Sequence changes in an 88-residue minibinder against a DUF6630 domain-containing protein

The target, a DUF6630 domain-containing protein from Lachnospiraceae: MGFFKSRQEKEVPDTHEEPHYHHPLLEIVRIVCSNNPEILDSARKCIKNTEKYYQSHLEDYEARGMSLKNPPASLQWMGCIDLLIHHQFACECDWCEELSGFLSAVSDLKTVKRHSLEIEESWFQQQDSIPQWCEILDKKWEKSGYVLAAFDIDSDSYVMFLCQKNFLKKLKALAESLGFRIDLSMNM
The starting binder: NDESEVERMMEEFFALSDAFVDRMFEKAEEEGLSEDDLKEIKKSLQPLHDTMFSIMEAYNSGEMSEDEAKEAMAEESKKLRELIEKYK

This is the structural model for those sequences.
């Protein structure tokens, strides 16, 4: 027998492992949605059974030009981002979006409403780019402790979310560990 | 990704606070919770948020030790849970 070590008491894991600590993508979703249980449940399905999740969300994936030929990691990344957009924790603007559309999209974020963040159209120049408008919001919201961050989806659109600045470093590291990118929207 | 206990306590605090506010928004839409009640909840949360931001600033600058920050954050978390219980 190769186990003559004492077995009077098995070493039992005594830590509480919560599902959101097992996968970096689930951690990202948890942070962005403030631990919303419905969103986390859907994200777990996307991560655990990506093919089944794809089949139940065909319209979203087709709109992205994606299929099961894409790597599972890419399907998981985009699926969780679309989940956040659907629940108004993220918003998407095409690069050519006009100022009024940009302001409408950002003001509709559940998180912007939650924190009563002010937006005034007079702060902005119509001819500026989305990253420049995001920089203005970051400056105006400086005292709030929040910034606009973005998921890099390798496209001409911007997918933005409100981020408490103390979480940004962790979110960047989690995305990098998956081979993806999160950054300030103004750096996109 | 190194995770300090201070950072984890901050994350748990804000996740709980945010979920509380989101739940109250849902309740207002479903059951007609007044705008005055929502305003009062946000007003009650603001001092707790301000203190948590101050603790994190002091910890990051080295003005507050890890043990001091953990103790201060535990006290703020207790206040948050008491506030949430008041509205159940």

The target sequence may represent a single domain of the full protein. Every structure described here is a computed model, and the effect of each sequence change is likewise inferred by computation from the modelled interface, not measured; whether any of these designs really binds is unknown.

The site on the target combines positive charge with a greasy patch. Target helices supply Glu27, Arg30, Ile31, Cys33, Arg114, His115, Ser144, Asn166, Phe167 and Lys170; a strand supplies Gln164, and loops supply Ser34, Asn35 and Phe89. In the starting model, the first helix of the binder does most of the work. Its Met10 and Phe14 lie against the target's Phe167, with Met10 also on Asn166 and Phe14 also on Gln164. Binder Glu11 forms salt bridges with target Arg30 and Lys170, while binder Asp18 and Asp22 both pair with target Arg114, against which binder Val21 also rests. Outside that helix, binder Glu3 pairs with Lys170, Lys42 hydrogen-bonds to Ser116, and Phe53 sits on Gln164. In each round below, substitutions are made in the parent sequence, meaning the best design so far.

The first round makes one substitution, alanine 19 to serine, in the binder's first helix. Ala19 has no steady contact with the target. With serine at this position, the binder may well bind the target more avidly, by a plain margin, and the change is carried forward. Ser19 makes no steady contact either in this model, so the contacts do not explain the gain.

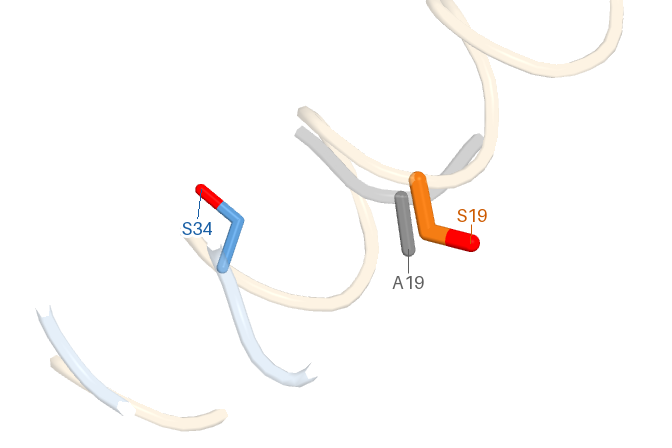
Close-up of alanine 19 to serine, with the old side chain in gray, the new one in orange and the target's Ser34 in blue. Each close-up shows one of several predicted models, with close polar atoms joined by dashes; some don't hold up in repeat predictions, and the text doesn't count them.

The second round combines glutamate 7 to serine with aspartate 18 to arginine, both in the first helix. Glu7 has no steady target contact, whereas Asp18 hydrogen-bonds to target Ser34, rests against Ser34 and Arg114, and forms a salt bridge with Arg114. The likely effect of the pair is that binding gets much weaker, and the parent sequence stands. The model no longer places the binder with any confidence. Arginine at position 18 would put positive charge near the positive Arg114, a probable contributor, though the two changes are not separated.

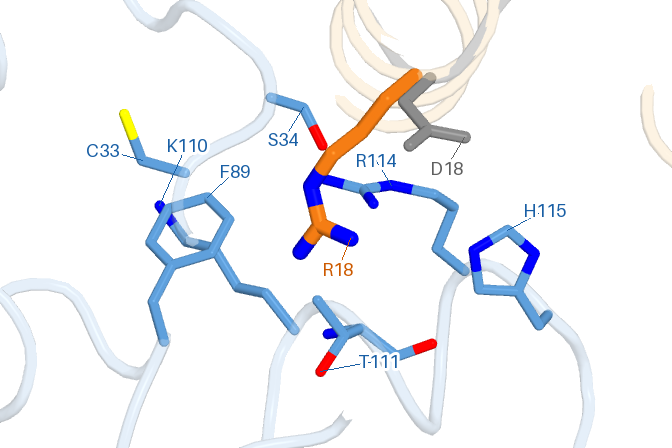
Close-up of aspartate 18 to arginine, laid onto the earlier design's pose, with target residues Cys33, Ser34, Phe89, Lys110, Thr111, Arg114 and His115.

The third round changes phenylalanine 25 to leucine, toward the end of the first helix, where Phe25 lies against target Arg114. Following this substitution, binding to the target is predicted to be enhanced, by a plain margin, and Leu25 joins the parent sequence. It too lies against Arg114. The contact is the same in kind, so it does not account for the improvement.

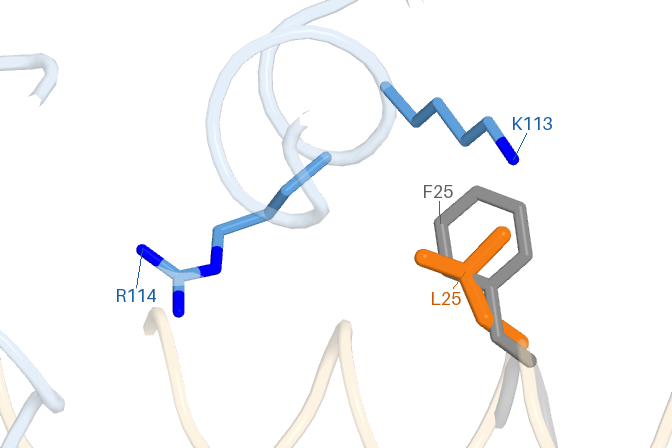
Close-up of phenylalanine 25 to leucine, with target residues Lys113 and Arg114.

The fourth round changes methionine 10 to asparagine. Met10 covers target Asn166 and Phe167. Swapping in asparagine is expected to leave the design a much weaker binder of the target, so Met10 is retained. Asn10 makes only slight contact with Gln164, Asn166 and Phe167. A shorter, polar side chain is probably a poor partner for the aromatic Phe167.

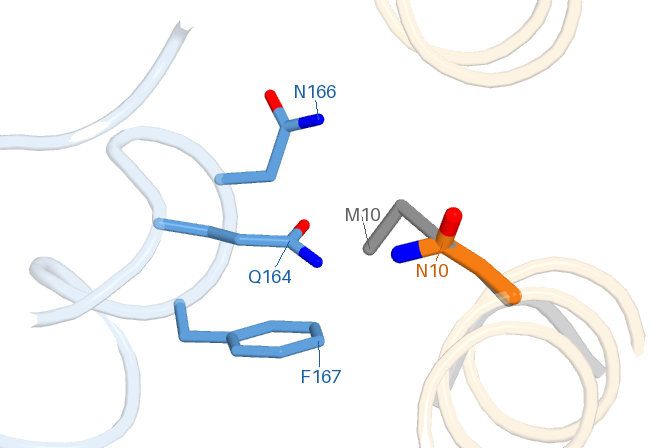
Close-up of methionine 10 to asparagine, with target residues Gln164, Asn166 and Phe167.

The fifth round changes glutamate 11 to alanine. Glu11 rests on target Phe167 and Lys170 and forms a salt bridge with Lys170, but also lies close to the like-charged Glu27 of the target. Glutamate 11 to alanine and binding to the target: the predicted direction is strongly downward, and the parent sequence is kept. Ala11 still touches Phe167 but loses Lys170, and the neighboring binder residues Met10 and Phe14 lose their packing on Phe167. Alanine is probably too small to cover this part of the site.

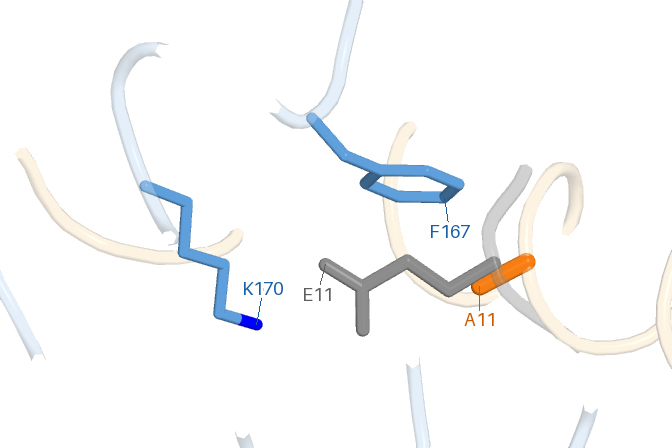
Close-up of glutamate 11 to alanine, with target residues Phe167 and Lys170.

The sixth round pairs methionine 10 to phenylalanine with phenylalanine 53 to leucine, the latter in the second helix. Met10 covers target Asn166 and Phe167, and Phe53 sits on Gln164. The predicted outcome of the pair is that it destabilizes the complex with the target, plainly though not drastically, and neither change is kept. Phe10 now packs on Gln164, Asn166 and Phe167, while Leu53 only grazes Ser144, Gln164 and Asn166. Binder Phe14 loses its packing on Gln164 and Phe167, possibly because the bulkier Phe10 competes for the same surface. This round cannot apportion the loss.

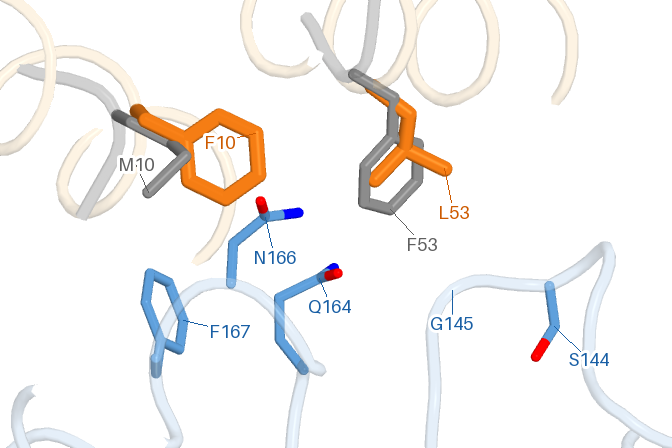
Close-up of methionine 10 to phenylalanine and phenylalanine 53 to leucine, with target residues Ser144, Gly145, Gln164, Asn166 and Phe167.

The seventh round combines phenylalanine 14 to leucine with aspartate 22 to glutamate. Phe14 packs on target Gln164 and Phe167; Asp22 forms a salt bridge with Arg114. With both substitutions, the binder may well bind the target far less avidly, and the parent sequence stands. No reliable placement on the target remains. Leucine is smaller than phenylalanine and lacks its aromatic ring, which may matter beside Phe167, but the share of each change is unresolved.

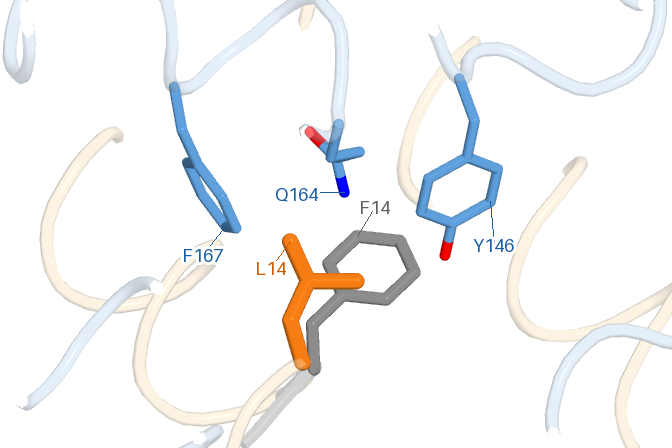
Close-up of phenylalanine 14 to leucine, laid onto the earlier design's pose, with target residues Tyr146, Gln164 and Phe167.

The eighth round combines glutamate 11 to phenylalanine with alanine 15 to isoleucine. Glu11 has the contacts described in the fifth round, including its salt bridge with target Lys170, and Ala15 touches target Ser34. The likely effect of the pair is that binding gets stronger, by a plain margin, and both changes are carried forward. Phe11 packs on Asn166, Phe167 and Lys170, and Ile15 reaches both Ser34 and Phe167. Binder Glu12 gains a salt bridge with Arg30, though near the like-charged Glu27. In exchange, Met10 leaves Phe167 and Asp18 loses its contacts with Ser34. Greater hydrophobic cover over Phe167 probably helps.

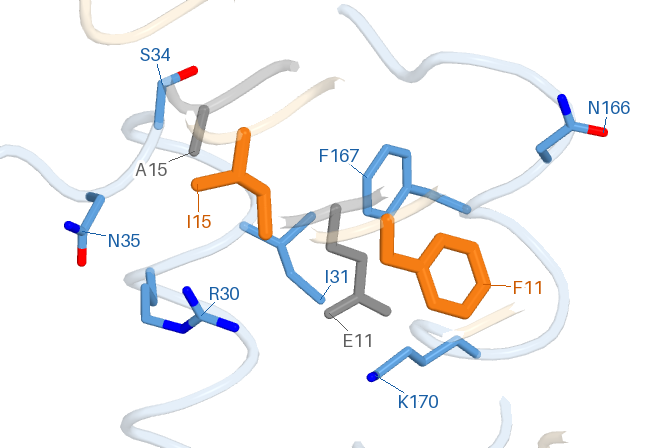
Close-up of glutamate 11 to phenylalanine and alanine 15 to isoleucine, with target residues Arg30, Ile31, Ser34, Asn35, Asn166, Phe167 and Lys170.

The ninth round combines phenylalanine 11 to tryptophan with aspartate 22 to glutamine. Phe11 packs on target Asn166, Phe167 and Lys170, and Asp22 pairs with Arg114. Following these substitutions, binding to the target is predicted to be greatly reduced, and neither is kept. Trp11 still packs on Phe167 and Lys170 and hydrogen-bonds to the backbone of Asn166. Gln22 packs on Phe89 and hydrogen-bonds to Arg114, but being neutral it cannot form the salt bridge, a possible part of the loss.

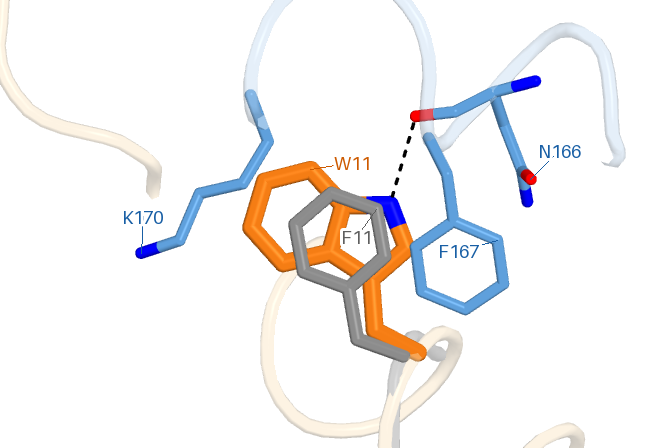
Close-up of phenylalanine 11 to tryptophan, with target residues Asn166, Phe167 and Lys170.

The tenth round changes asparagine 60 to lysine, in the second helix, at a position without steady target contact. Swapping in lysine is expected to leave the design a much weaker binder of the target, and Asn60 stays. The predicted placement becomes unreliable. Since Asn60 does not touch the target, the contacts offer no explanation.

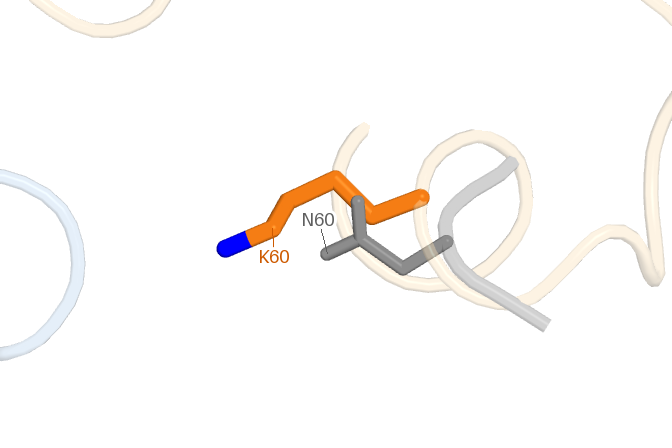
Close-up of asparagine 60 to lysine, laid onto the earlier design's pose, with no target residue close enough to be drawn.

The eleventh round combines valine 21 to glutamate with leucine 25 to methionine. Both old side chains lie against target Arg114. Valine 21 to glutamate with leucine 25 to methionine, and binding to the target: the predicted direction is upward, by a plain margin, and both changes enter the parent sequence. Glu21 and Met25 also lie against Arg114, while binder Glu3 loses its packing on Lys170. These contacts do not explain the gain or divide it between the two.

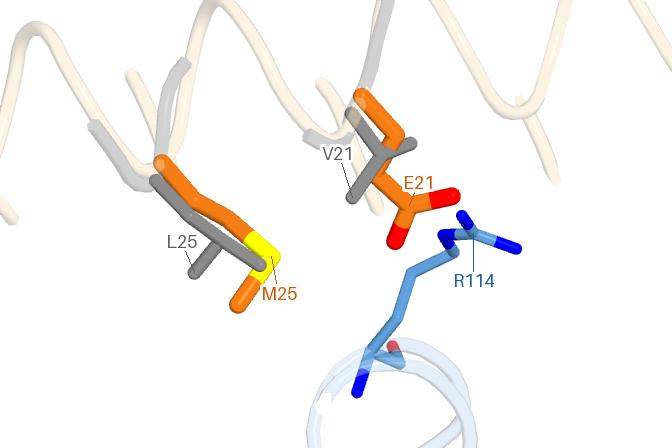
Close-up of leucine 25 to methionine and valine 21 to glutamate, with the target's Arg114.

The twelfth round changes asparagine 1 to serine, at the binder's first residue, which has no steady target contact. The predicted outcome is that the substitution leaves the complex with the target essentially unchanged, and the parent sequence is retained. Ser1 also makes no steady contact, although the modelled pose shifts.

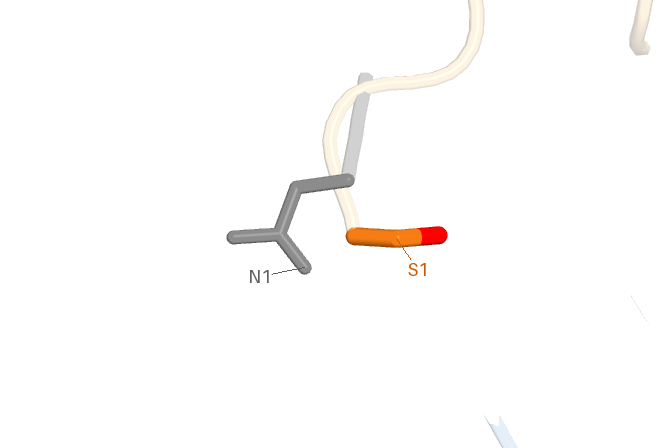
Close-up of asparagine 1 to serine, with no target residue close enough to be drawn.

The thirteenth round combines phenylalanine 13 to tyrosine with lysine 42 to leucine. Phe13 has no steady target contact; Lys42, in the second helix, hydrogen-bonds to the backbone of target Arg114. With both substitutions, the binder may well bind the target far less avidly, and the parent sequence stands. Neither Tyr13 nor Leu42 makes a steady contact. Leucine's side chain cannot hydrogen-bond, a likely contributor, but the effect of Tyr13 is not isolated.

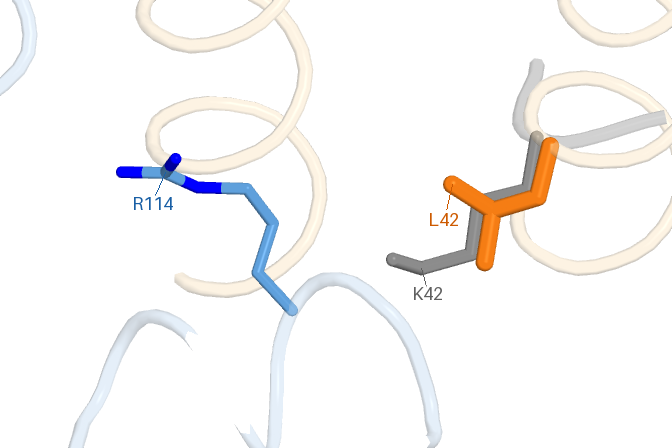
Close-up of lysine 42 to leucine, with the target's Arg114.

The fourteenth round changes lysine 70 to methionine, in the third helix, away from any steady target contact. The likely effect is that binding gets neither noticeably stronger nor weaker, and Lys70 is kept. Met70 makes no steady contact either, consistent with a position outside the interface.

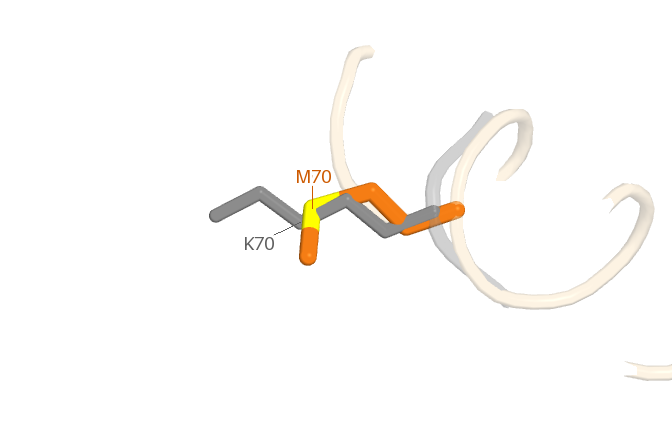
Close-up of lysine 70 to methionine, with no target residue close enough to be drawn.

The fifteenth round combines glutamate 21 to leucine with phenylalanine 53 to leucine. Glu21 lies against target Arg114, and Phe53 sits on Gln164. Following these substitutions, binding to the target is predicted to be roughly unaltered, and the parent sequence is retained. Leu21 still rests on Arg114, while Leu53 has only slight contact with Asn166. Position 21 seems to accept either side chain, though opposing effects could cancel.

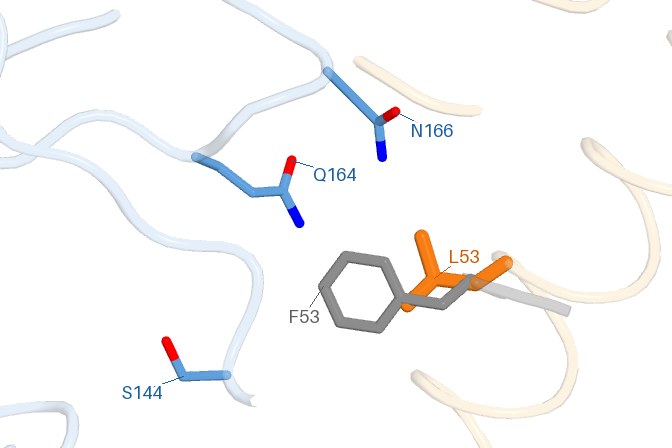
Close-up of phenylalanine 53 to leucine, with target residues Ser144, Gln164 and Asn166.

The sixteenth round combines glutamate 12 to phenylalanine with serine 77 to phenylalanine. Glu12 forms a salt bridge with target Arg30 while lying near the like-charged Glu27; Ser77, in the third helix, has no steady target contact. Swapping in both phenylalanines is expected to leave the design a much weaker binder of the target, and neither is kept. The pose shifts, and neither new side chain holds a steady contact. Phenylalanine has no charge to pair with Arg30, a probable factor, but the two changes remain unseparated.

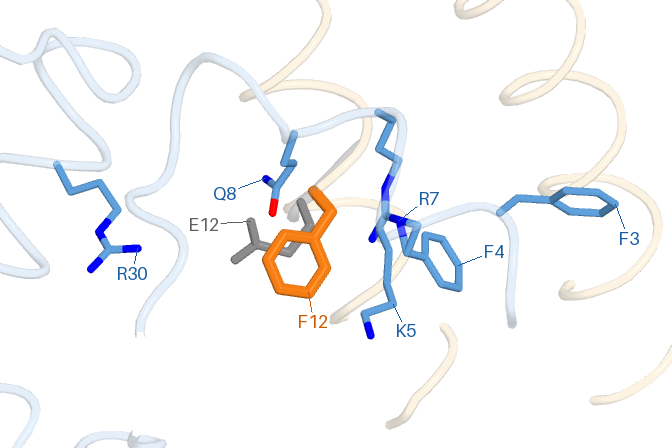
Close-up of glutamate 12 to phenylalanine, with target residues Phe3, Phe4, Lys5, Arg7, Gln8 and Arg30.

The seventeenth round changes phenylalanine 53 to leucine alone. Phe53 sits on target Gln164. Phenylalanine 53 to leucine and binding to the target: the predicted direction is essentially none, and Phe53 stays. Leu53 only skims Gln164 and Asn166, and the pose shifts. The packing of Phe53 therefore appears dispensable in this parent sequence.

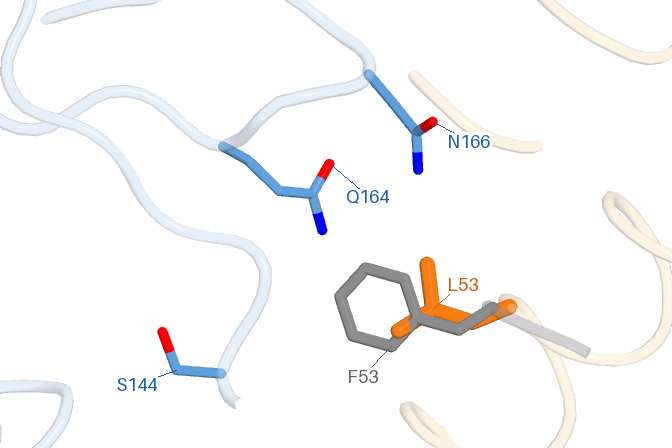
Close-up of phenylalanine 53 to leucine on its own, with target residues Ser144, Gln164 and Asn166.

The best design is thus the parent sequence left by the eleventh round, carrying Phe11, Ile15, Ser19, Glu21 and Met25: NDESEVERMMFEFFILSDSFEDRMMEKAEEEGLSEDDLKEIKKSLQPLHDTMFSIMEAYNSGEMSEDEAKEAMAEESKKLRELIEKYK
It is predicted to bind far more strongly than the starting design, with a confidently modelled interface. In this final model, Ser19 hydrogen-bonds to the backbone of target Ser34.

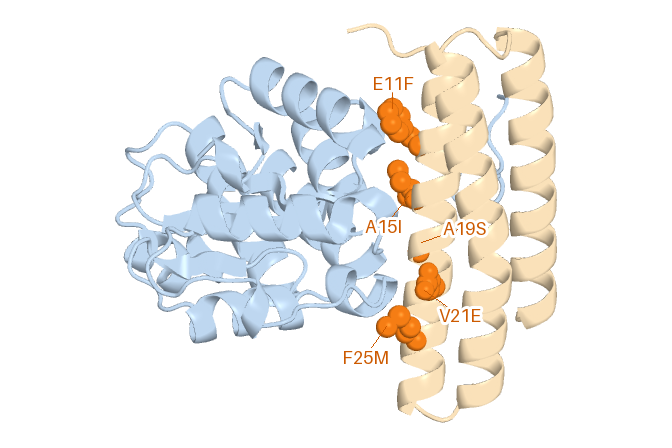
The whole final complex, with the target in pale blue, the binder in pale orange and the side chains that differ from the start as orange spheres.

Taken together, the predictions favor a binder whose first helix lays hydrophobic side chains over target Phe167 and its surroundings. Position 10 favors methionine: asparagine alone is much worse, and phenylalanine is worse in company with Leu53, a change that is neutral by itself in a later parent sequence. Position 11 needs size, since alanine alone is much worse; phenylalanine does well alongside Ile15, while tryptophan fails alongside Gln22. Phenylalanine at 14 is best retained, though leucine there is tested only together with Glu22.

Around that patch, the predictions favor charges that complement the target. Aspartates at 18 and 22 pair with Arg114, glutamate at 12 pairs with Arg30, and lysine at 42 reaches the backbone of Arg114. Every replacement at these four positions comes with a second change, so their individual importance is probable, not established. Serine at 19 is favored on its own evidence. Position 25 accepts phenylalanine, leucine or methionine against Arg114, with leucine better than phenylalanine; position 21 and position 53 look tolerant.

What the predictions advise against is a small or polar side chain facing Phe167, positive charge beside Arg114, and the loss of the acidic partners of Arg30 and Arg114. They also caution against assuming that residues without target contacts are free to change: positions 1 and 70 tolerate the substitutions tried, but lysine at 60 is strongly disfavored for reasons the contacts do not reveal.